# Side-chain changes in a minibinder against a DUF5615 protein

The target was a DUF5615 domain-containing protein.

Target sequence: MTTSTVRFLADESCDFAVVRALRAAGYDVLAVSEVTCRSDDSELIAQAAQEQRILLTEDKDFGWLVFVSRADSPGVILIRFPGNARKALAQTVRQLVQENGEALSGCFTVVQPGHIRITRKPSPENLNQPPL

Starting 93-residue minibinder: HVDFKALFARFEKIKNLAIKAFAKKDVKKFFKAKKEMEEFRDEVRKLHREHPGQYEKQFSYLLGWIKYMMAPLEEAAEFMKEYAAEQAALANQ

The two are predicted to dock like this:
Amino acid sequence: MTTSTVRFLADESCDFAVVRALRAAGYDVLAVSEVTCRSDDSELIAQAAQEQRILLTEDKDFGWLVFVSRADSPGVILIRFPGNARKALAQTVRQLVQENGEALSGCFTVVQPGHIRITRKPSPENLNQPPL
Amino acid sequence: HVDFKALFARFEKIKNLAIKAFAKKDVKKFFKAKKEMEEFRDEVRKLHREHPGQYEKQFSYLLGWIKYMMAPLEEAAEFMKEYAAEQAALANQ
Repeated sequence: MTTSTVRFLADESCDFAVVRALRAAGYDVLAVSEVTCRSDDSELIAQAAQEQRILLTEDKDFGWLVFVSRADSPGVILIRFPGNARKALAQTVRQLVQENGEALSGCFTVVQPGHIRITRKPSPENLNQPPL
Repeated sequence: HVDFKALFARFEKIKNLAIKAFAKKDVKKFFKAKKEMEEFRDEVRKLHREHPGQYEKQFSYLLGWIKYMMAPLEEAAEFMKEYAAEQAALANQ
């Protein structure tokens, strides 16, 4: 039986230790560094949206572009770890994902050492919110 | 009476101006659009205060969308400052 679970696309900028940690925790991570096909920014954006994959990236220009380019963005995790703090990076991202799960979908999330900011899509908690 | 359809249209217009300016690396237009969003947020907050207890769901929803957009706009603003500094440095070589 197939069940829905949060899935990821890690671009070439994403530290592979993050990919390994998420896969070890059982998450589906597609890593661009393991694929031989040519990809440009528009192809990666389309693939992430089509497969409903949250983008894992350290490239802030690309992360912003992916998030804002579609109203139905699957979400972005932008990693901002300096070299001297990178030992904690993989575990920090794994814990973030385990604690939040599908709630990260559609979010713009910035992960820094000791500081995580999640910007969540507004939810109409009550009925009759007009569509945009 | 508050016209939320017009307010949402204005939100979308400002958002799209910021996206277009970022894609073109147009620093001045980007910061102009960001400032317009900040001013629009303040205007919506003022409208909310002027209608106490009224339209609470609609104000919450609109202000929520503005907040949702402001966080990535702040990140994009840092990118645009870095871009502008980089271009200035190249021009001085």

The target's site comprised a helical stretch (Lys60 to Ser69), strands bearing Phe108, Arg117 and Thr119, a loop bearing Arg80, and a proline-rich tail. The binder met it with helices 1 and 3. All structures and binding outcomes were computed from modelled complexes, not measured. Each mutant was built on the running best binder and compared with it.

## K5S and F22M

K5S with F22M came out far ahead in the prediction and became the running best. Binder position 5 had no lasting target contact either way. Binder Phe22 had rested on target Asp61 and Trp64, whereas Met22 only grazed Asp61. A flexible chain may have let helix 3 settle better, but neither change was tested alone.

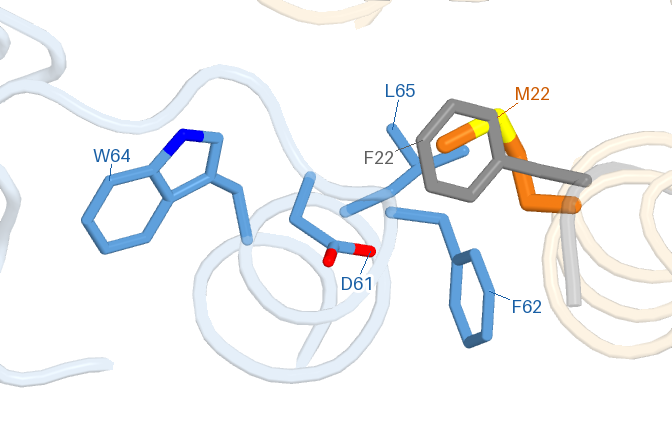
F22M beside target Asp61, Trp64 and Leu65, with the old side chain gray, the new one orange and target residues blue. Only one of the repeated predictions is pictured each time, with dashes for its possible hydrogen bonds; the text goes by what most predictions agree on, which may be fewer bonds.

## M22F and E75V

Predicted binding was weaker with M22F and E75V. Binder Phe22 regained its contacts, and the pose shifted. Binder Glu75 had formed salt bridges with target Arg80 and Arg117, but Val75 touched only target Phe108, suggesting a cost for removing the charge.

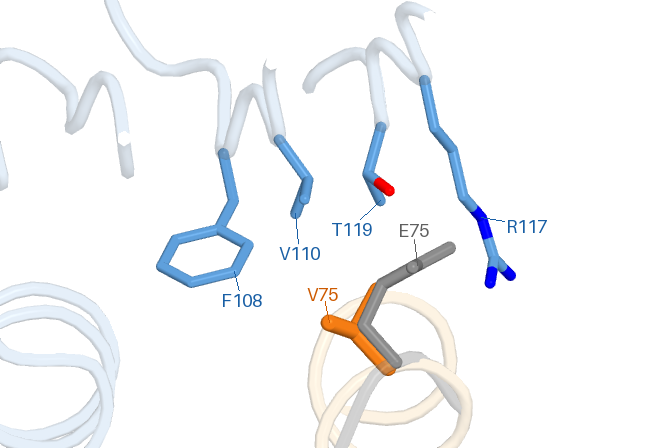
E75V near target Phe108 and Arg117, with the old binder laid onto the new pose.

## G64L and L73F

With G64L and L73F, the modelled interface deteriorated sharply. Binder Leu64 lay against target Pro122 and binder Phe73 against target Trp64, where there had been little or no contact. Binder Tyr68, Ala71 and Glu75 each lost contacts, so the added bulk may have unsettled helix 3.

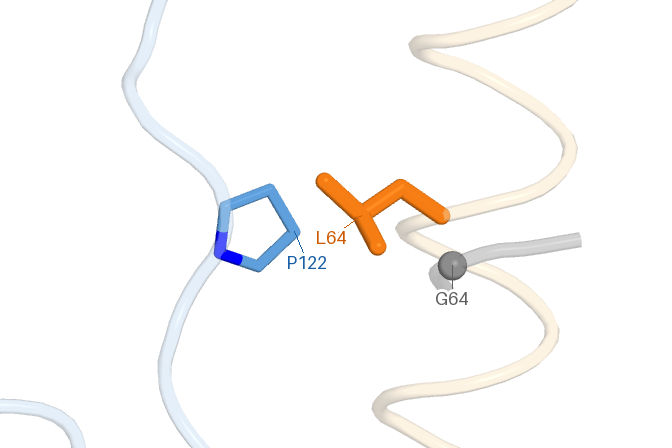
G64L beside target Pro122.

## M22Y and A23S

The M22Y and A23S mutant underperformed in silico. Unlike methionine, binder Tyr22 hydrogen-bonded to target Asp61 and leaned on Trp64 and Leu65, while binder Ser23 newly brushed that leucine. Contacts lost along helix 3 may have outweighed these gains.

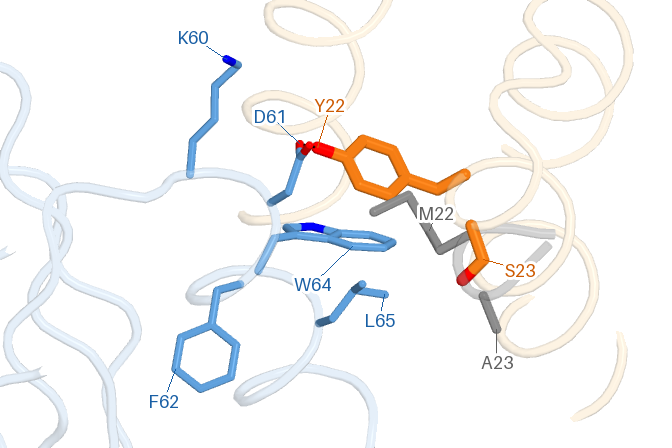
M22Y and A23S near target Asp61, Trp64 and Leu65.

## A71I

A71I was predicted to diminish binding greatly. Binder Ala71 had sat against target Phe108 and Thr119, and the mutant could not be placed reliably. Branched isoleucine probably needed more room than the strands allowed.

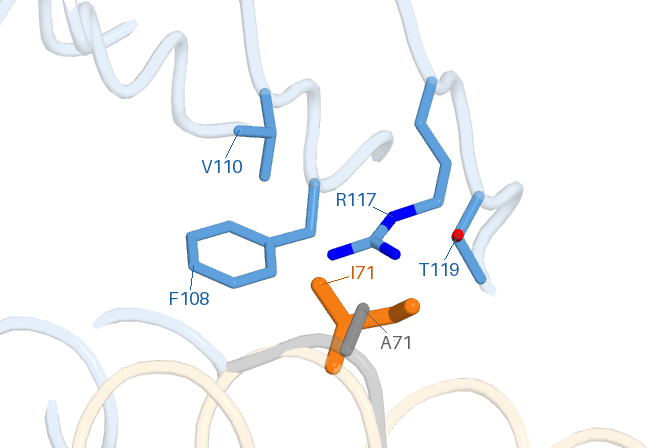
A71I facing target Phe108 and Thr119.

## A18I and A71M

A18I with A71M fell far behind in the prediction, leaving the pose uncertain. Binder Ala18 had made no stable target contact. Although its change could have contributed, the result suggested that even flexible methionine was too large at binder position 71.

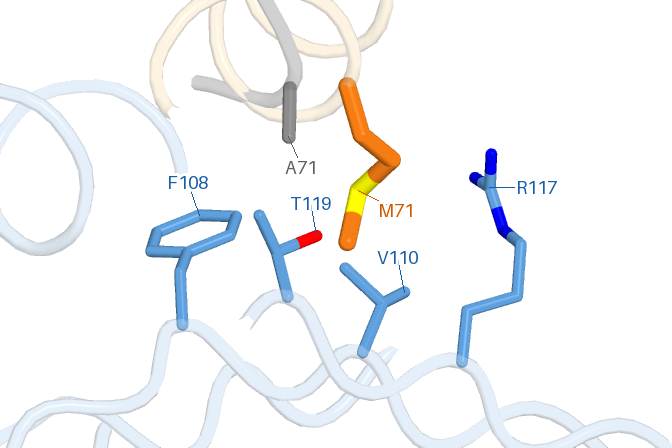
A71M facing target Phe108 and Thr119.

## K15H and Y61I

K15H and Y61I made predicted binding much weaker, and no dependable pose emerged. Binder Lys15 had lacked a steady partner, whereas binder Tyr61 had lain against target Pro122, Leu127 and Pro130. Aromatic rings pack well on prolines, so losing this one was a plausible cause.

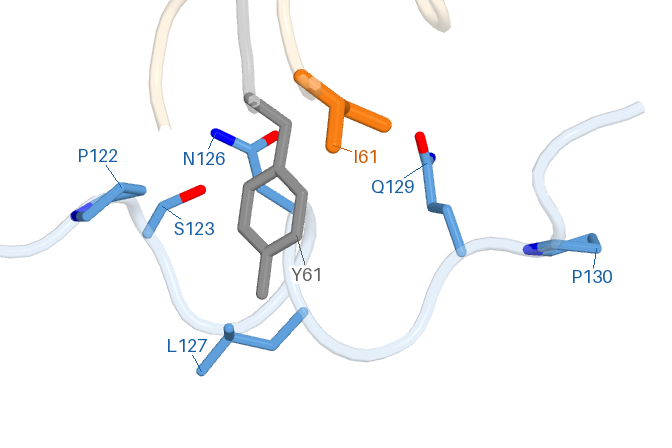
Y61I near target Pro122, Leu127 and Pro130.

## Y68Q and E75F

Y68Q with E75F underperformed severely in silico and left the binder's placement unresolved. Binder Tyr68 had spanned target Thr119 to Pro122 and hydrogen-bonded to the Gly106 backbone. Losing either that ring or binder Glu75's salt bridges could have been responsible.

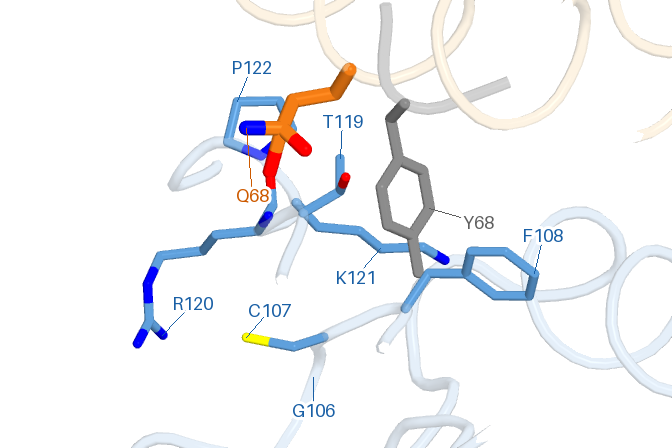
Y68Q near target Gly106, Thr119 and Pro122.

## E12N

E12N was predicted to boost binding greatly and joined K5S and F22M in the running best. Binder Glu12 had skimmed target Leu132, while Asn12 had no regular contact. Binder Tyr68 gained target Phe108 but lost its bond to Gly106. These contacts did not clearly explain so large a gain, though removing a negative charge near the target's C-terminus may have helped.

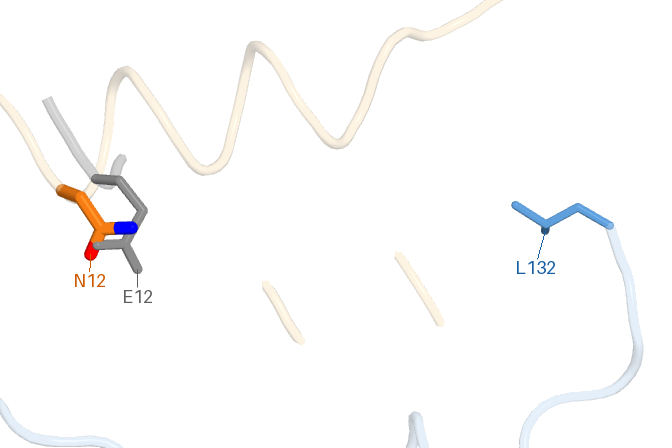
E12N near target Leu132.

## P72I and E75V

The modelled interface deteriorated with P72I and E75V. Binder Ile72 kept proline's partners, target Trp64, Leu65, Val68 and Phe108. Binder position 75 again lost its salt bridges, and a new one between binder Glu82 and target Arg80 apparently did not compensate.

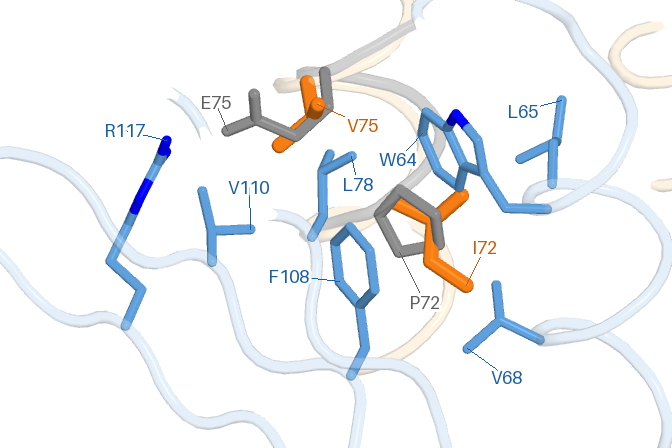
E75V and P72I among target Trp64, Val68, Phe108 and Arg117.

## Y61L and F79H

Y61L with F79H came out far behind in the prediction, without a trustworthy pose. Binder Tyr61 had covered target Pro122 to Pro124, and binder Phe79 had met target Lys60. Either smaller replacement may have offered too little packing surface.

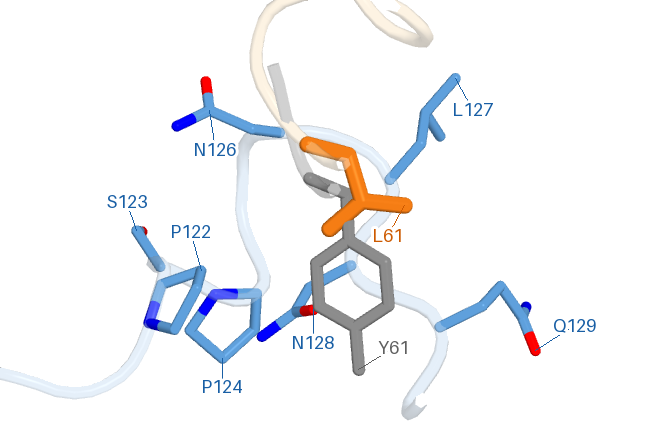
Y61L near target Pro122, Ser123 and Pro124.

## Y68L

Y68L alone made predicted binding far weaker, and the complex could not be modelled with confidence. Binder Tyr68 had hydrogen-bonded to the target's Val68 backbone while reaching Cys107, Phe108 and Thr119 to Lys121. Leucine, though hydrophobic, probably lacked the reach and flat face to span them.

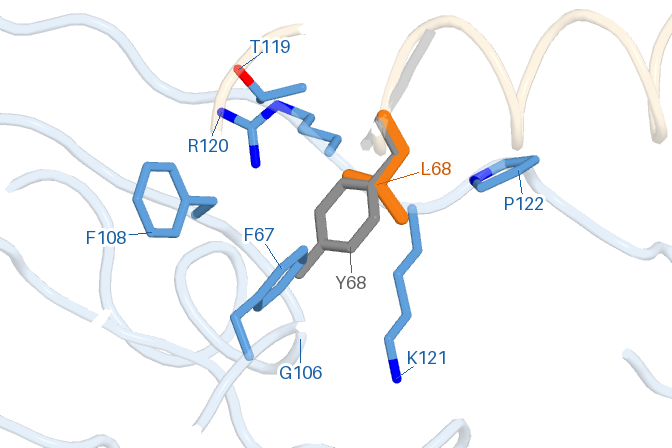
Y68L among target Phe108, Thr119 and Lys121.

## A23E and Y61F

A23E and Y61F together underperformed badly in silico. The pose shifted, with binder position 61 moving from the target's Pro122 to Pro124 stretch onto Asn126 and Leu127. Binder Glu23 grazed target Leu65, which alanine had not. The missing hydroxyl or the new charge beside a hydrophobic residue could have been at fault.

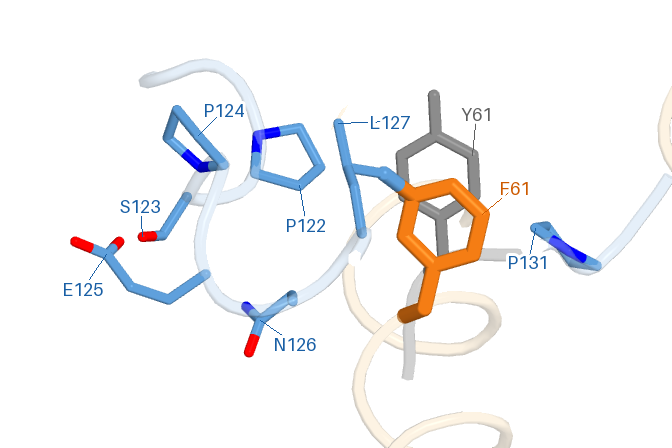
Y61F near target Pro122, Asn126 and Leu127.

## P72R and E75V

P72R with E75V was predicted to diminish binding sharply. Binder Arg72 hydrogen-bonded to the target's Val68 backbone but gave up Trp64 and Leu65, and binder Val75 formed no salt bridges. The drop exceeded that of P72I with E75V, suggesting that this hydrophobic patch disfavored arginine.

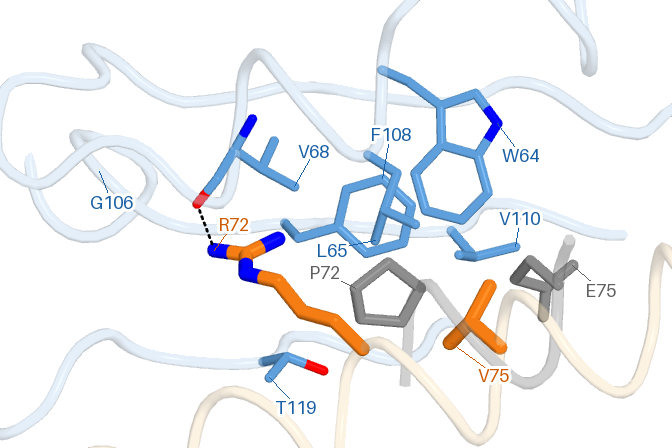
E75V and P72R near target Trp64, Val68 and Phe108.

## I19L

I19L left predicted binding about the same and was not kept. Binder Ile19 had touched target Leu65 and Val66, and leucine retained the former. The position seemed tolerant of a similar hydrophobic shape.

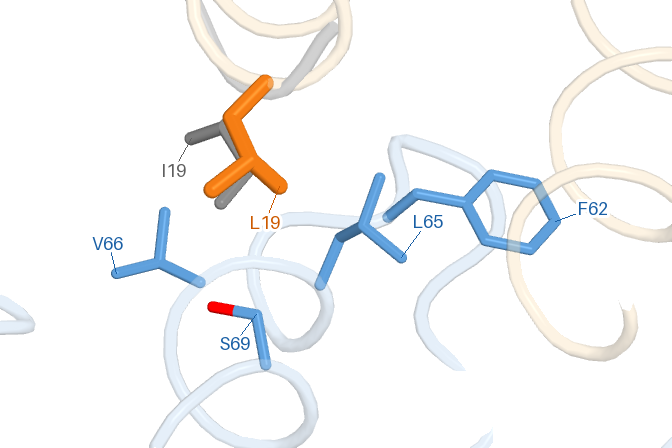
I19L beside target Leu65 and Val66.

## Q58E and F79L

With Q58E and F79L, the modelled interface deteriorated greatly. Binder position 58 lost a faint contact with target Gln129. Binder Leu79 only brushed target Lys60 and Trp64, where phenylalanine had packed against Lys60. The lost ring was a likely contributor, though the added charge was not ruled out.

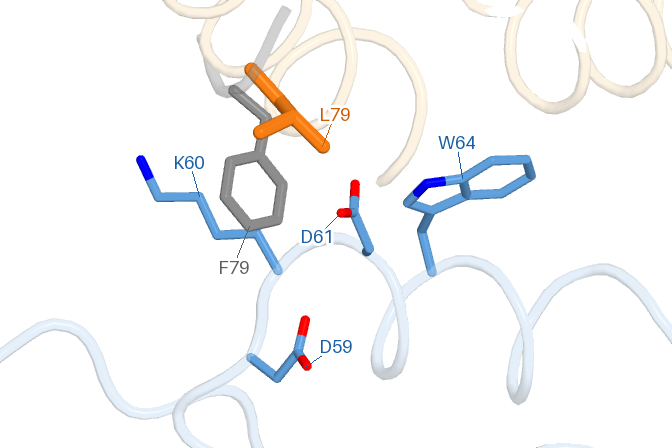
F79L near target Lys60 and Trp64.

## Y61S and Y68F

Y61S with Y68F finished far behind in the prediction and yielded no reliable arrangement. The binder lost both the ring that had covered the target's tail and the hydroxyl that could bond to the target's Val68 backbone. Their effects could not be separated.

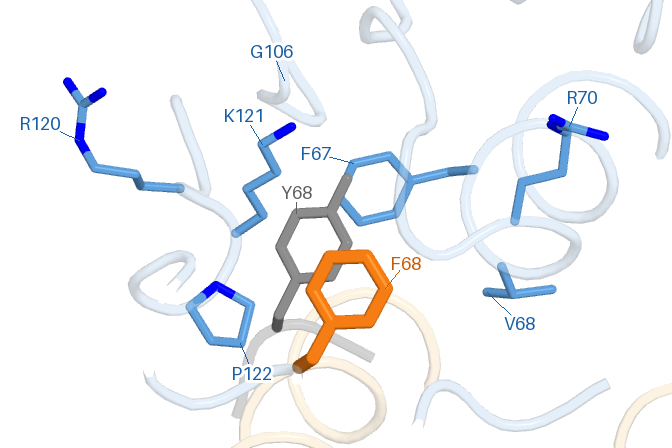
Y68F near target Phe67, Val68 and Lys121.

## E75R and A76L

Predicted binding was much weaker with E75R and A76L, and the pose was doubtful. Binder Arg75 probably repelled target Arg80 and Arg117, glutamate's former partners. Binder Leu76 may also have crowded target Trp64, which alanine had lightly touched.

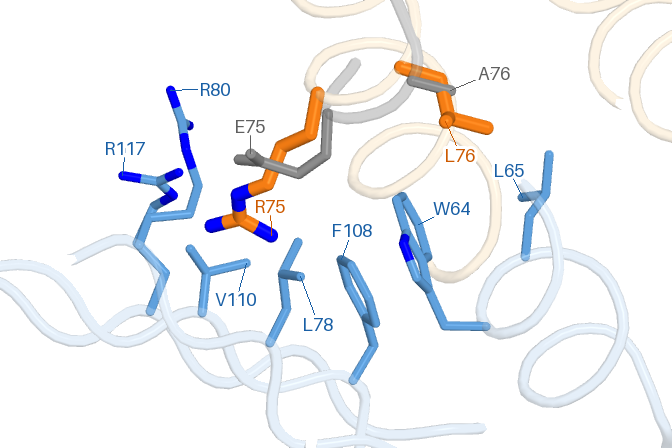
E75R and A76L near target Trp64, Arg80 and Arg117, with the mutant laid onto the earlier design's pose.

## G64M and P72M

G64M with P72M outperformed the running best in silico and replaced it. Binder Met64 rested on target Pro122, which glycine had scarcely reached. Binder Met72 kept target Trp64, Val68 and Phe108, traded Leu65 for Phe67 and Thr119, and made a backbone hydrogen bond to Trp64. The pose shifted, bringing binder Ile19 onto target Trp64, Val68 and Ser69. Flexible hydrophobic chains may have filled the interface better, but neither change could be credited alone.

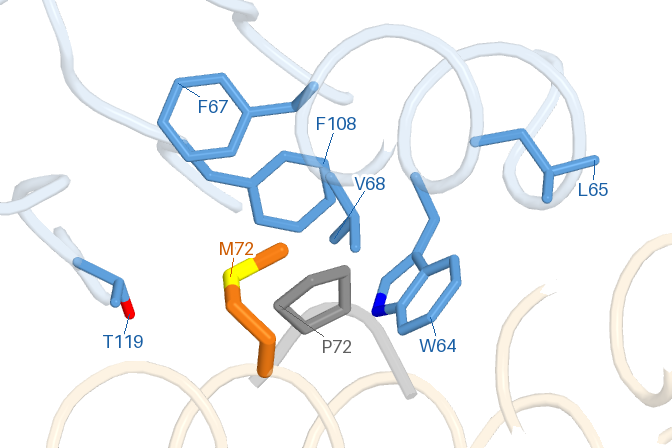
P72M among target Trp64, Phe67, Val68 and Phe108.

## The overall best and what the target favored

The best design carried K5S, E12N, F22M, G64M and P72M, and its predicted binding was far stronger than the starting design's.

Final sequence: HVDFSALFARFNKIKNLAIKAMAKKDVKKFFKAKKEMEEFRDEVRKLHREHPGQYEKQFSYLLMWIKYMMAMLEEAAEFMKEYAAEQAALANQ

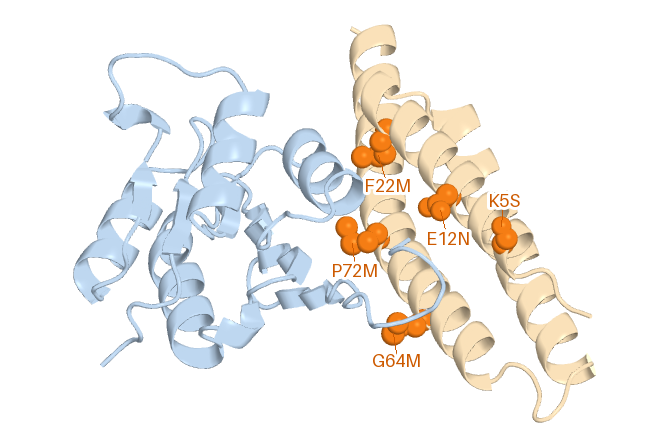
The final complex, with the target pale blue, the binder pale orange and side chains that differ from the start as orange spheres.

The predictions favored an interface carried by binder helix 3: tyrosine at 68 against the target's strands and tail, small alanine at 71, and a hydrophobic residue at 72 by target Trp64 and Phe108. Methionine did best there, paired with methionine at binder position 64. Paired changes also supported keeping binder Tyr61 on the tail, Glu75 beside target Arg117, and Phe79 against target Lys60. On binder helix 1, the predictions favored asparagine over glutamate at 12, isoleucine or leucine at 19 and, less certainly, methionine over a ring at 22.

They argued against enlarging binder position 71, placing arginine at 72, removing the negative charge at 75, or replacing the aromatic residues at 61, 68 and 79. Extra contact at a changed residue did not by itself mean stronger predicted binding.